# Editing an antibody Fv against 4a-hydroxytetrahydrobiopterin dehydratase

The target is 4a-hydroxytetrahydrobiopterin dehydratase from Synechococcales: MEQTWTPRPKPEHPERLERRIEFADYGATRDFLERLNDLCEAESRYPDISFGRTYVNLTLRSETDADTVGAPDHAFAAAIDGLLADGGT

The starting Fv, with heavy (H:) and light (L:) chains each numbered sequentially: VH: EVQLVQSGAEVKKPGASVKVSCKASGYTFTGYYHHWVRQAPGQGLEWIGGIDPKYGTTKYRRKFQGRVTMTADTSTSTVYMELSSLRSEDTAVYYCTRPKMPSPLFGFAYWGQGTLVTVSS VL: DVQVTQSPSSLSASVGDRVTITCRSSQSDESDDVVVLMSWYLHKPGKAPQLLIYGDDTRASGVPDRFSGSGSGTDFTLTISSLQPEDFATYYCLQESQLPSTFGQGTKVEIK

Predicted starting complex, target first:
Amino acid sequence: MEQTWTPRPKPEHPERLERRIEFADYGATRDFLERLNDLCEAESRYPDISFGRTYVNLTLRSETDADTVGAPDHAFAAAIDGLLADGGT
Amino acid sequence: EVQLVQSGAEVKKPGASVKVSCKASGYTFTGYYHHWVRQAPGQGLEWIGGIDPKYGTTKYRRKFQGRVTMTADTSTSTVYMELSSLRSEDTAVYYCTRPKMPSPLFGFAYWGQGTLVTVSS
Amino acid sequence: DVQVTQSPSSLSASVGDRVTITCRSSQSDESDDVVVLMSWYLHKPGKAPQLLIYGDDTRASGVPDRFSGSGSGTDFTLTISSLQPEDFATYYCLQESQLPSTFGQGTKVEIK
Repeated sequence: MEQTWTPRPKPEHPERLERRIEFADYGATRDFLERLNDLCEAESRYPDISFGRTYVNLTLRSETDADTVGAPDHAFAAAIDGLLADGGT
Repeated sequence: EVQLVQSGAEVKKPGASVKVSCKASGYTFTGYYHHWVRQAPGQGLEWIGGIDPKYGTTKYRRKFQGRVTMTADTSTSTVYMELSSLRSEDTAVYYCTRPKMPSPLFGFAYWGQGTLVTVSS
Repeated sequence: DVQVTQSPSSLSASVGDRVTITCRSSQSDESDDVVVLMSWYLHKPGKAPQLLIYGDDTRASGVPDRFSGSGSGTDFTLTISSLQPEDFATYYCLQESQLPSTFGQGTKVEIK
């Protein structure tokens, strides 16, 4: 997987991680969103999600008080990436 | 499991305000956008607005902008909708609802039982 | 804002009939990345609305397979393949791709 998370250090907001994921069709997109929902419930953590029929845009806002991305944010991003590898789509 | 329990029926006079509550349980409250939808007698469903309880971010239908305020109390897992300057046409059943997934949209799968608000002189 | 037009406003049908309800979205001035997706709801007097279909074509949990949805461009349909007595209700579409959300005006399905 060459798609990866992009840090977004912007003066007008806390640091965040962003990722866009492309899918072959809506079935794959929906299946990923369903698996993402299960992960979010298990972790009690939720990204900002926007999507279309063949793509998902994710934003992880820092969970730390320092407004910077840290180890917990990267760990959650890696867990999300794992859904792509485990699903085989 | 997922439950949305709304406050009881209200009777109001024109010009007053009403505040309806919706207590959530069975899920991580701050993980989901919450929406309000109403149905006036003889009318269809009407989306009023929504709130992201994690950040307090709101979006309202233009016709309600300036009269509606949505808030969330994360300590009690409760969302509120306040509608001011009530008119007789605001008589309706008001529903809170939650999407299936943590997106602000994506199928309103869970609904409160509804709260009848009657505006009469 | 995306406008949604639902048709017909009402219909009468017999048990066993195939019923089709349509919604058409207005085209938005939005970018190419914005795609309109529809969800469909059943609403009976005295009850909360019930989600039937989301994402144009995906049945919600517990919804019988006689309900199906499809969508292409700005045109979206809900089909009931064999109408049952319990399907007497008003049906609504909702565009679910962007806020503000917009319901169609509803289709009342009456059983002959």

Every structure here is computed, and every verdict on binding comes from a predicted score for the interface, not from a measurement.

## Round 1: H:p.Gly31Arg

H:Gly31 in CDR-H1 only grazes target Tyr46. What does arginine do here?

The design is predicted to bind worse, and the start remains the running best. The prediction settles on no reliable arrangement, so contacts cannot explain the loss.

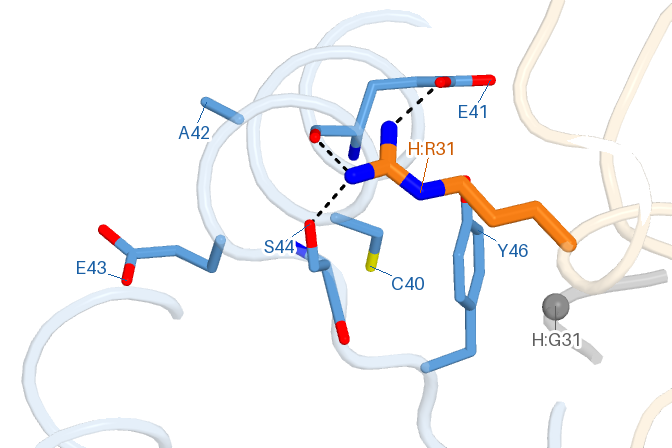
H:p.Gly31Arg, with the old residue gray, the new one orange, and target Cys40 to Ser44 and Tyr46 blue. Here and below, any dashes link polar atoms that lie close in one sampled model; the text counts only contacts that most of the models share.

## Round 2: H:p.Ser103Val

H:Ser103 in CDR-H3 brushes target Ile49 and Phe51. How does valine compare?

Predicted binding is improved, and the edit is kept. Valine packs against both residues, probably suiting this nonpolar patch better than a hydroxyl does. Contacts also shift in CDR-H2 and CDR-L1.

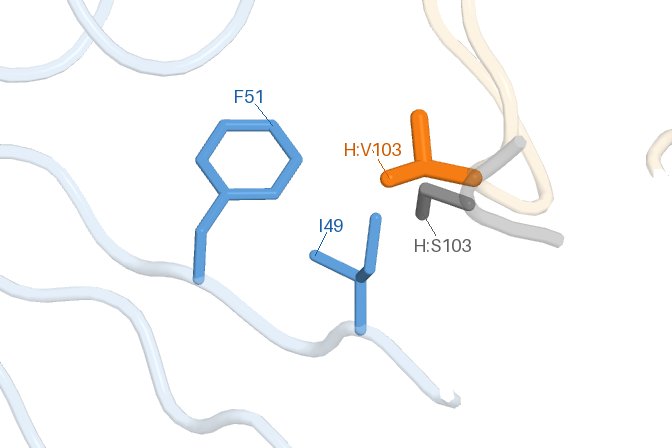
H:p.Ser103Val with target Ile49 and Phe51.

## Round 3: H:p.Tyr32Leu

H:Tyr32 in CDR-H1 hydrogen-bonds to target Asn37, Glu41 and Tyr46, and rests against Tyr46. What follows from leucine?

The edit is computed to be unfavorable and is dropped. Leucine holds no stable target contact, likely because it lacks tyrosine's reach and hydroxyl.

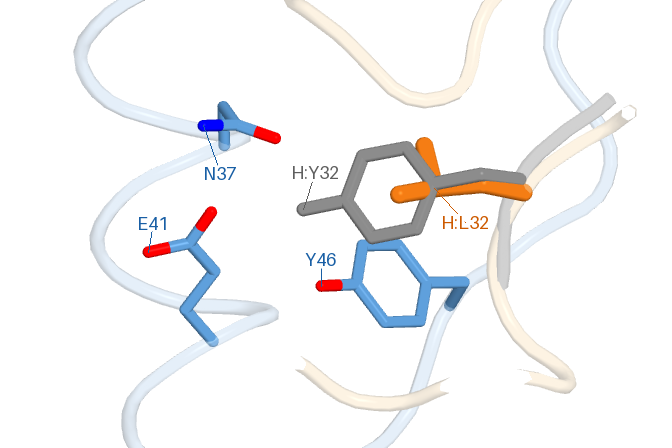
H:p.Tyr32Leu with target Asn37, Glu41 and Tyr46.

## Round 4: L:p.Glu30Asp

L:Glu30 in CDR-L1 has no lasting target contact. Does a shorter acid matter?

Predicted binding is essentially unchanged, so the running best stands. Aspartate keeps the charge and likewise finds no partner.

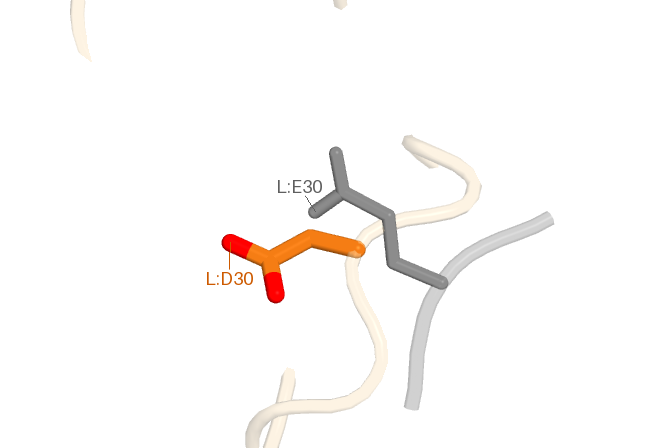
L:p.Glu30Asp, with the old binder overlaid on the new pose and no target residue near enough to draw.

## Round 5: H:p.Met101Leu

H:Met101 in CDR-H3 lies against Leu33, Glu34 and Asn37 on a target helix. How does leucine fare?

It is superior by the score and joins the running best. Leucine touches the same residues, and its less flexible side chain may fit them at lower cost. Elsewhere, L:Asp29 gains a salt bridge to target Arg53.

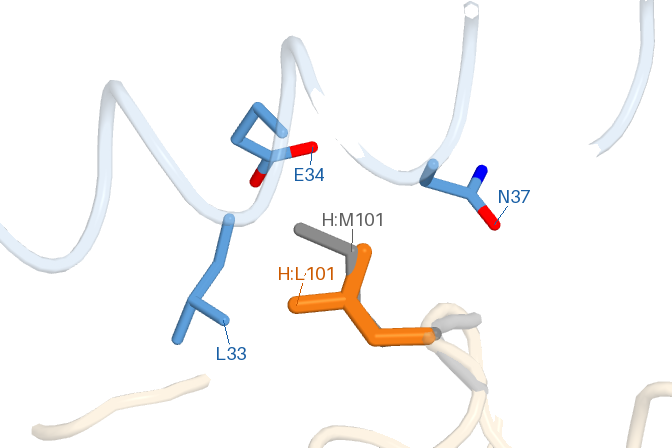
H:p.Met101Leu with target Leu33, Glu34 and Asn37.

## Round 6: L:p.Val35Pro

L:Val35 in CDR-L1 sits against target Gly52. What happens with proline?

The edit is predicted to be tolerated, with no clear gain, and is not kept. Proline touches target Gly52 and Arg53, but the salt bridge from L:Asp29 to Arg53 disappears, perhaps cancelling any benefit.

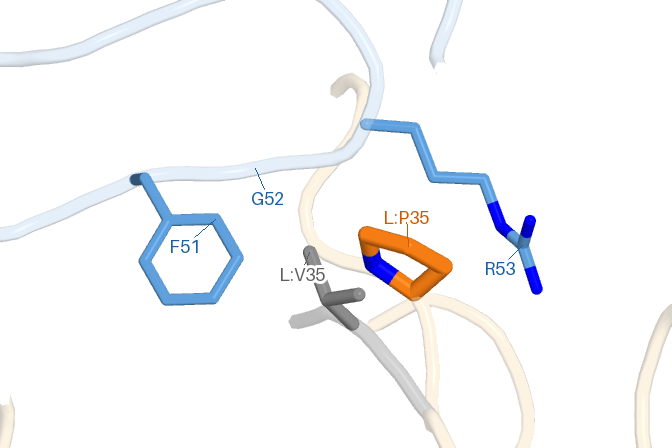
L:p.Val35Pro with target Phe51, Gly52 and Arg53.

## Round 7: H:p.Lys100Ser

H:Lys100 in CDR-H3 skims target Glu34 and Asn37. What does serine change?

Predicted binding is reduced, so lysine stays. Serine keeps only a faint contact with Asn37. Lysine's positive charge may complement Glu34 even without a stable salt bridge.

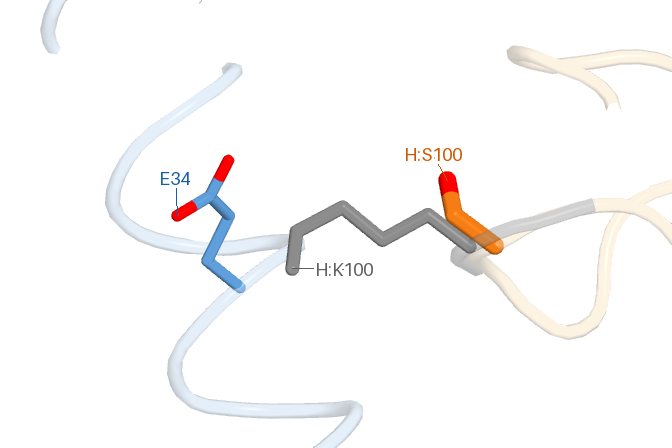
H:p.Lys100Ser with target Glu34.

## Round 8: H:p.Val103Ala

H:Val103 presses against target Ile49 and Phe51. How does alanine compare?

This design is predicted to bind far worse and is discarded. Alanine reaches Phe51 but not Ile49, and other contacts go too, including the hydrogen bond from H:Tyr32 to target Tyr46. Together with the serine result, this suggests that the position needs nonpolar bulk.

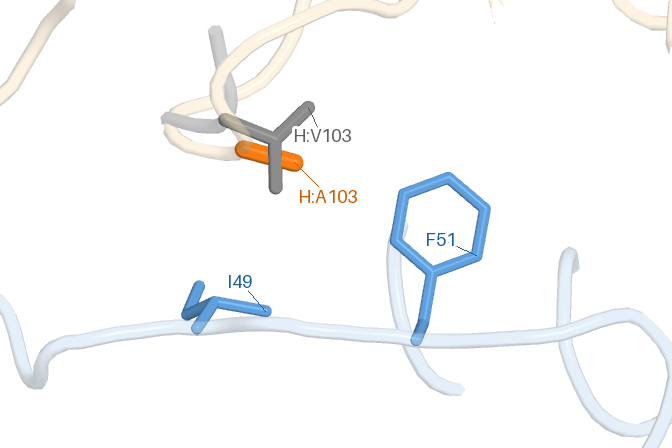
H:p.Val103Ala with target Ile49 and Phe51.

## Round 9: L:p.Ser31Asn

L:Ser31 in CDR-L1 does not consistently engage the target. Does asparagine make a difference?

The designs are about level by the score, and serine stays. Asparagine also lacks a partner, while some neighboring CDR-L1 contacts lapse at no evident cost.

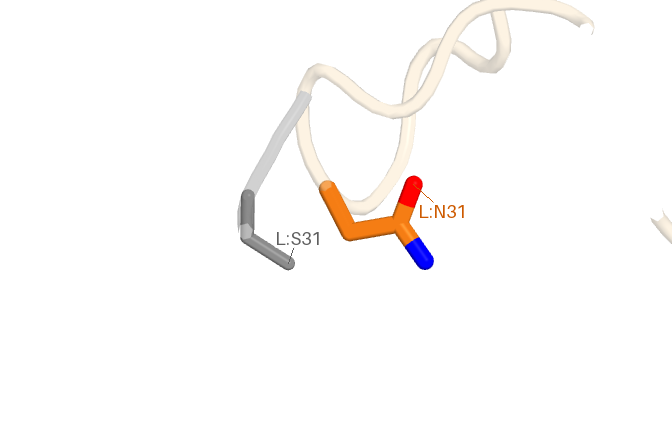
L:p.Ser31Asn, with the old binder overlaid on the new pose and no target residue near enough to draw.

## Round 10: L:p.Leu99Glu

L:Leu99 in CDR-L3 has no stable target contact. What does glutamate do?

The edit is predicted to be advantageous and is carried forward. Glutamate has no stable contact either, so the effect is probably indirect. H:Leu105 now meets target Phe51, and H:Phe106 gains target Tyr26 and Leu33. Meanwhile, L:Leu37 loses its packing with target Phe51, as does H:Tyr55 with target Arg61.

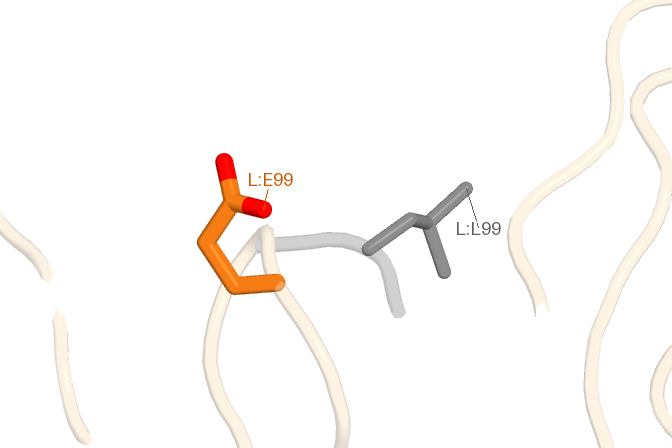
L:p.Leu99Glu, with no target residue near enough to draw.

## Round 11: H:p.Pro99Asp and L:p.Thr58Ser

H:Pro99 in CDR-H3 has no lasting target contact, while L:Thr58 in CDR-L2 hydrogen-bonds to target Arg30. What if they become aspartate and serine?

The pair is computed to be favorable, and both enter the running best. H:Asp99 finds no target partner, and L:Ser58 keeps the bond. L:Asp32 and L:Val35 gain packing against target Arg53, while some hydrogen bonds elsewhere vanish. Neither edit is tested alone, so neither can take the credit.

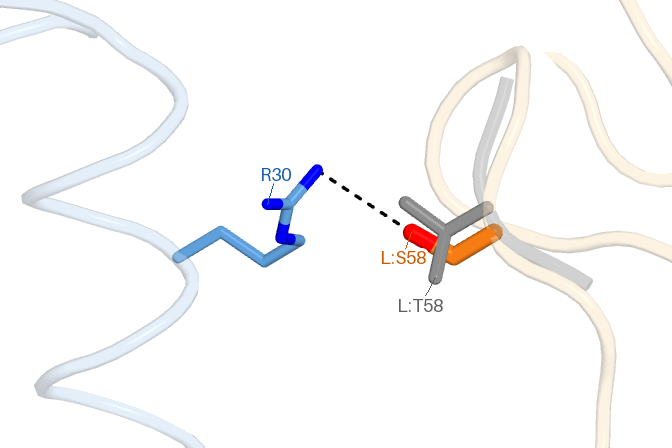
L:p.Thr58Ser with target Arg30.

## Round 12: L:p.Leu37Trp

L:Leu37 in CDR-L1 leans on target Tyr26. How does tryptophan fare?

It is inferior by the score, and leucine stays. Tryptophan touches target Tyr26, Phe51 and Arg53, but L:Asp29 and L:Asp32 lose packing with Arg53, and L:Asp33 with target Tyr55. The large ring may displace the rest of its loop.

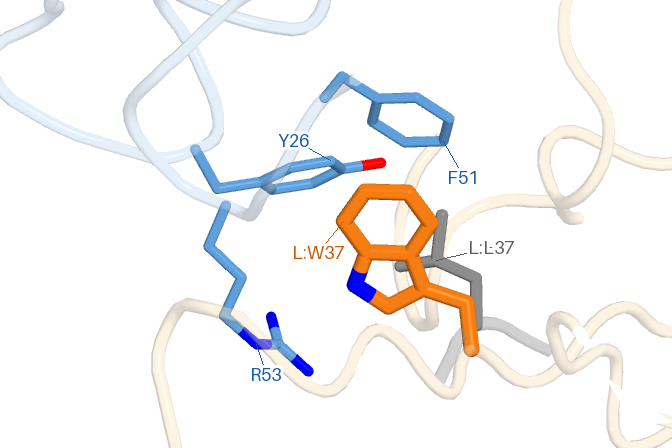
L:p.Leu37Trp with target Tyr26, Phe51 and Arg53.

## Round 13: L:p.Glu30Asp

L:Glu30 still has no regular target partner. What does aspartate do in the updated running best?

Again predicted binding is about the same, and the edit is left out. The shorter acid makes no stable contact either.

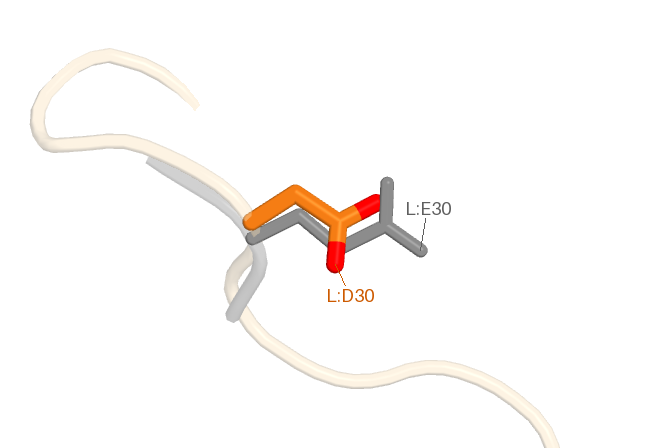
L:p.Glu30Asp, with no target residue near enough to draw.

## Round 14: H:p.Lys54Asp

H:Lys54 in CDR-H2 forms a salt bridge with target Asp48. What follows from reversing its charge?

The reversal is computed to be roughly neutral and is not kept. Aspartate sits near the like charge of Asp48 but bridges to target Arg61, so repulsion and attraction may balance.

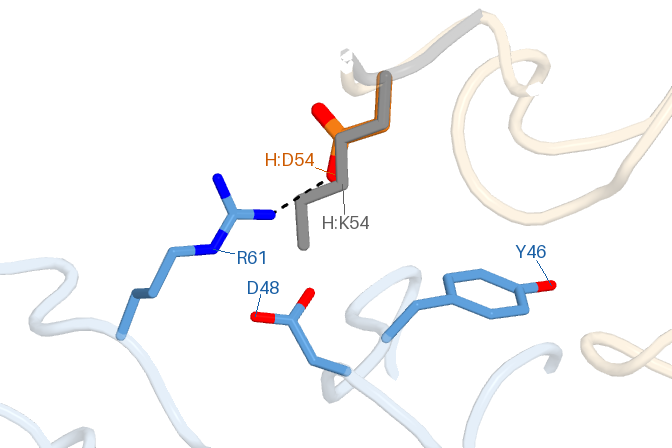
H:p.Lys54Asp with target Tyr46, Asp48 and Arg61.

## Round 15: L:p.Asp33His

L:Asp33 in CDR-L1 touches and hydrogen-bonds to target Tyr55. How does histidine compare?

Predicted binding hardly moves, and aspartate stays. Histidine keeps the packing without the bond. A new hydrogen bond from H:Tyr55 to target Arg61 may compensate.

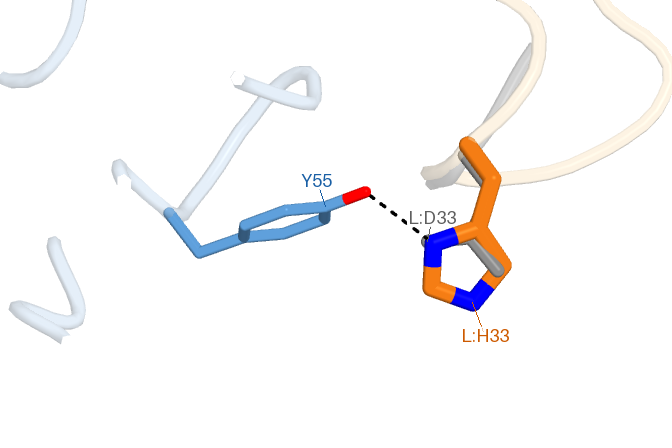
L:p.Asp33His with target Tyr55.

## Round 16: H:p.Tyr55Arg

H:Tyr55 in CDR-H2 rests against target Asp48 and hydrogen-bonds to it. What does arginine change?

It is predicted to be tolerated but no better, so the running best stands. Arginine forms a salt bridge with Asp48, apparently an even trade.

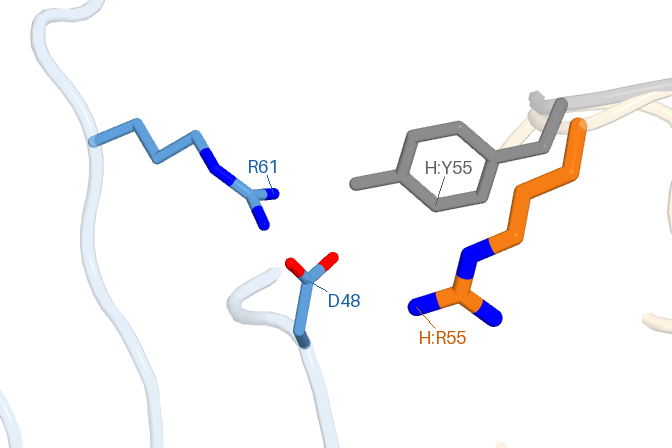
H:p.Tyr55Arg with target Asp48 and Arg61.

## What this target wants from a binder

The overall best comes from round 11 and carries H:p.Pro99Asp, H:p.Met101Leu, H:p.Ser103Val, L:p.Thr58Ser and L:p.Leu99Glu. It is predicted to bind far better than the start, with a confidently modelled interface.

Its sequence: VH: EVQLVQSGAEVKKPGASVKVSCKASGYTFTGYYHHWVRQAPGQGLEWIGGIDPKYGTTKYRRKFQGRVTMTADTSTSTVYMELSSLRSEDTAVYYCTRDKLPVPLFGFAYWGQGTLVTVSS VL: DVQVTQSPSSLSASVGDRVTITCRSSQSDESDDVVVLMSWYLHKPGKAPQLLIYGDDSRASGVPDRFSGSGSGTDFTLTISSLQPEDFATYYCLQESQEPSTFGQGTKVEIK

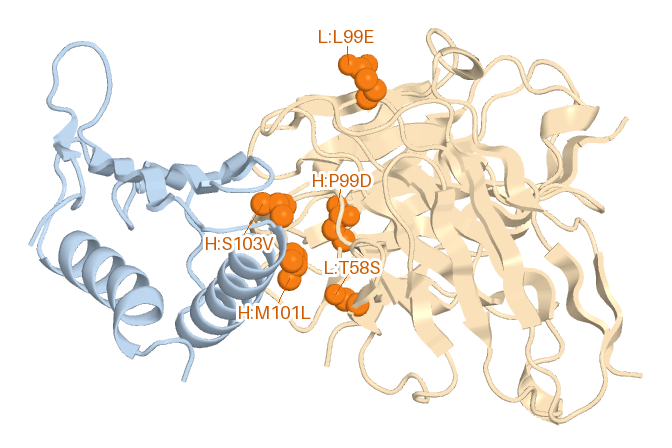
The final complex, with the target pale blue, the binder pale orange and side chains that differ from the start as orange spheres.

The predictions favor a nonpolar CDR-H3 core. Valine at H:103 covers target Leu33, Ile49 and Phe51, and leucine at H:101 lies along the helix. H:Pro102, H:Leu105 and H:Phe106 extend the packing, though no edit tests them.

Around this core, they favor a hydrogen-bonding tyrosine at H:32, lysine at H:100 near target Glu34, and leucine at L:37 against target Tyr26. In the model, CDR-L1 aspartates engage target Arg53 to Tyr55, while L:Asp57 and L:Ser58 meet target Arg30. Glutamate at L:99 seems to help indirectly. H:54 and H:55 accept other side chains that find a charged partner.

The predictions argue against small residues at H:103, leucine at H:32, serine at H:100, arginine at H:31 and tryptophan at L:37, where added contacts come with losses for the neighbors.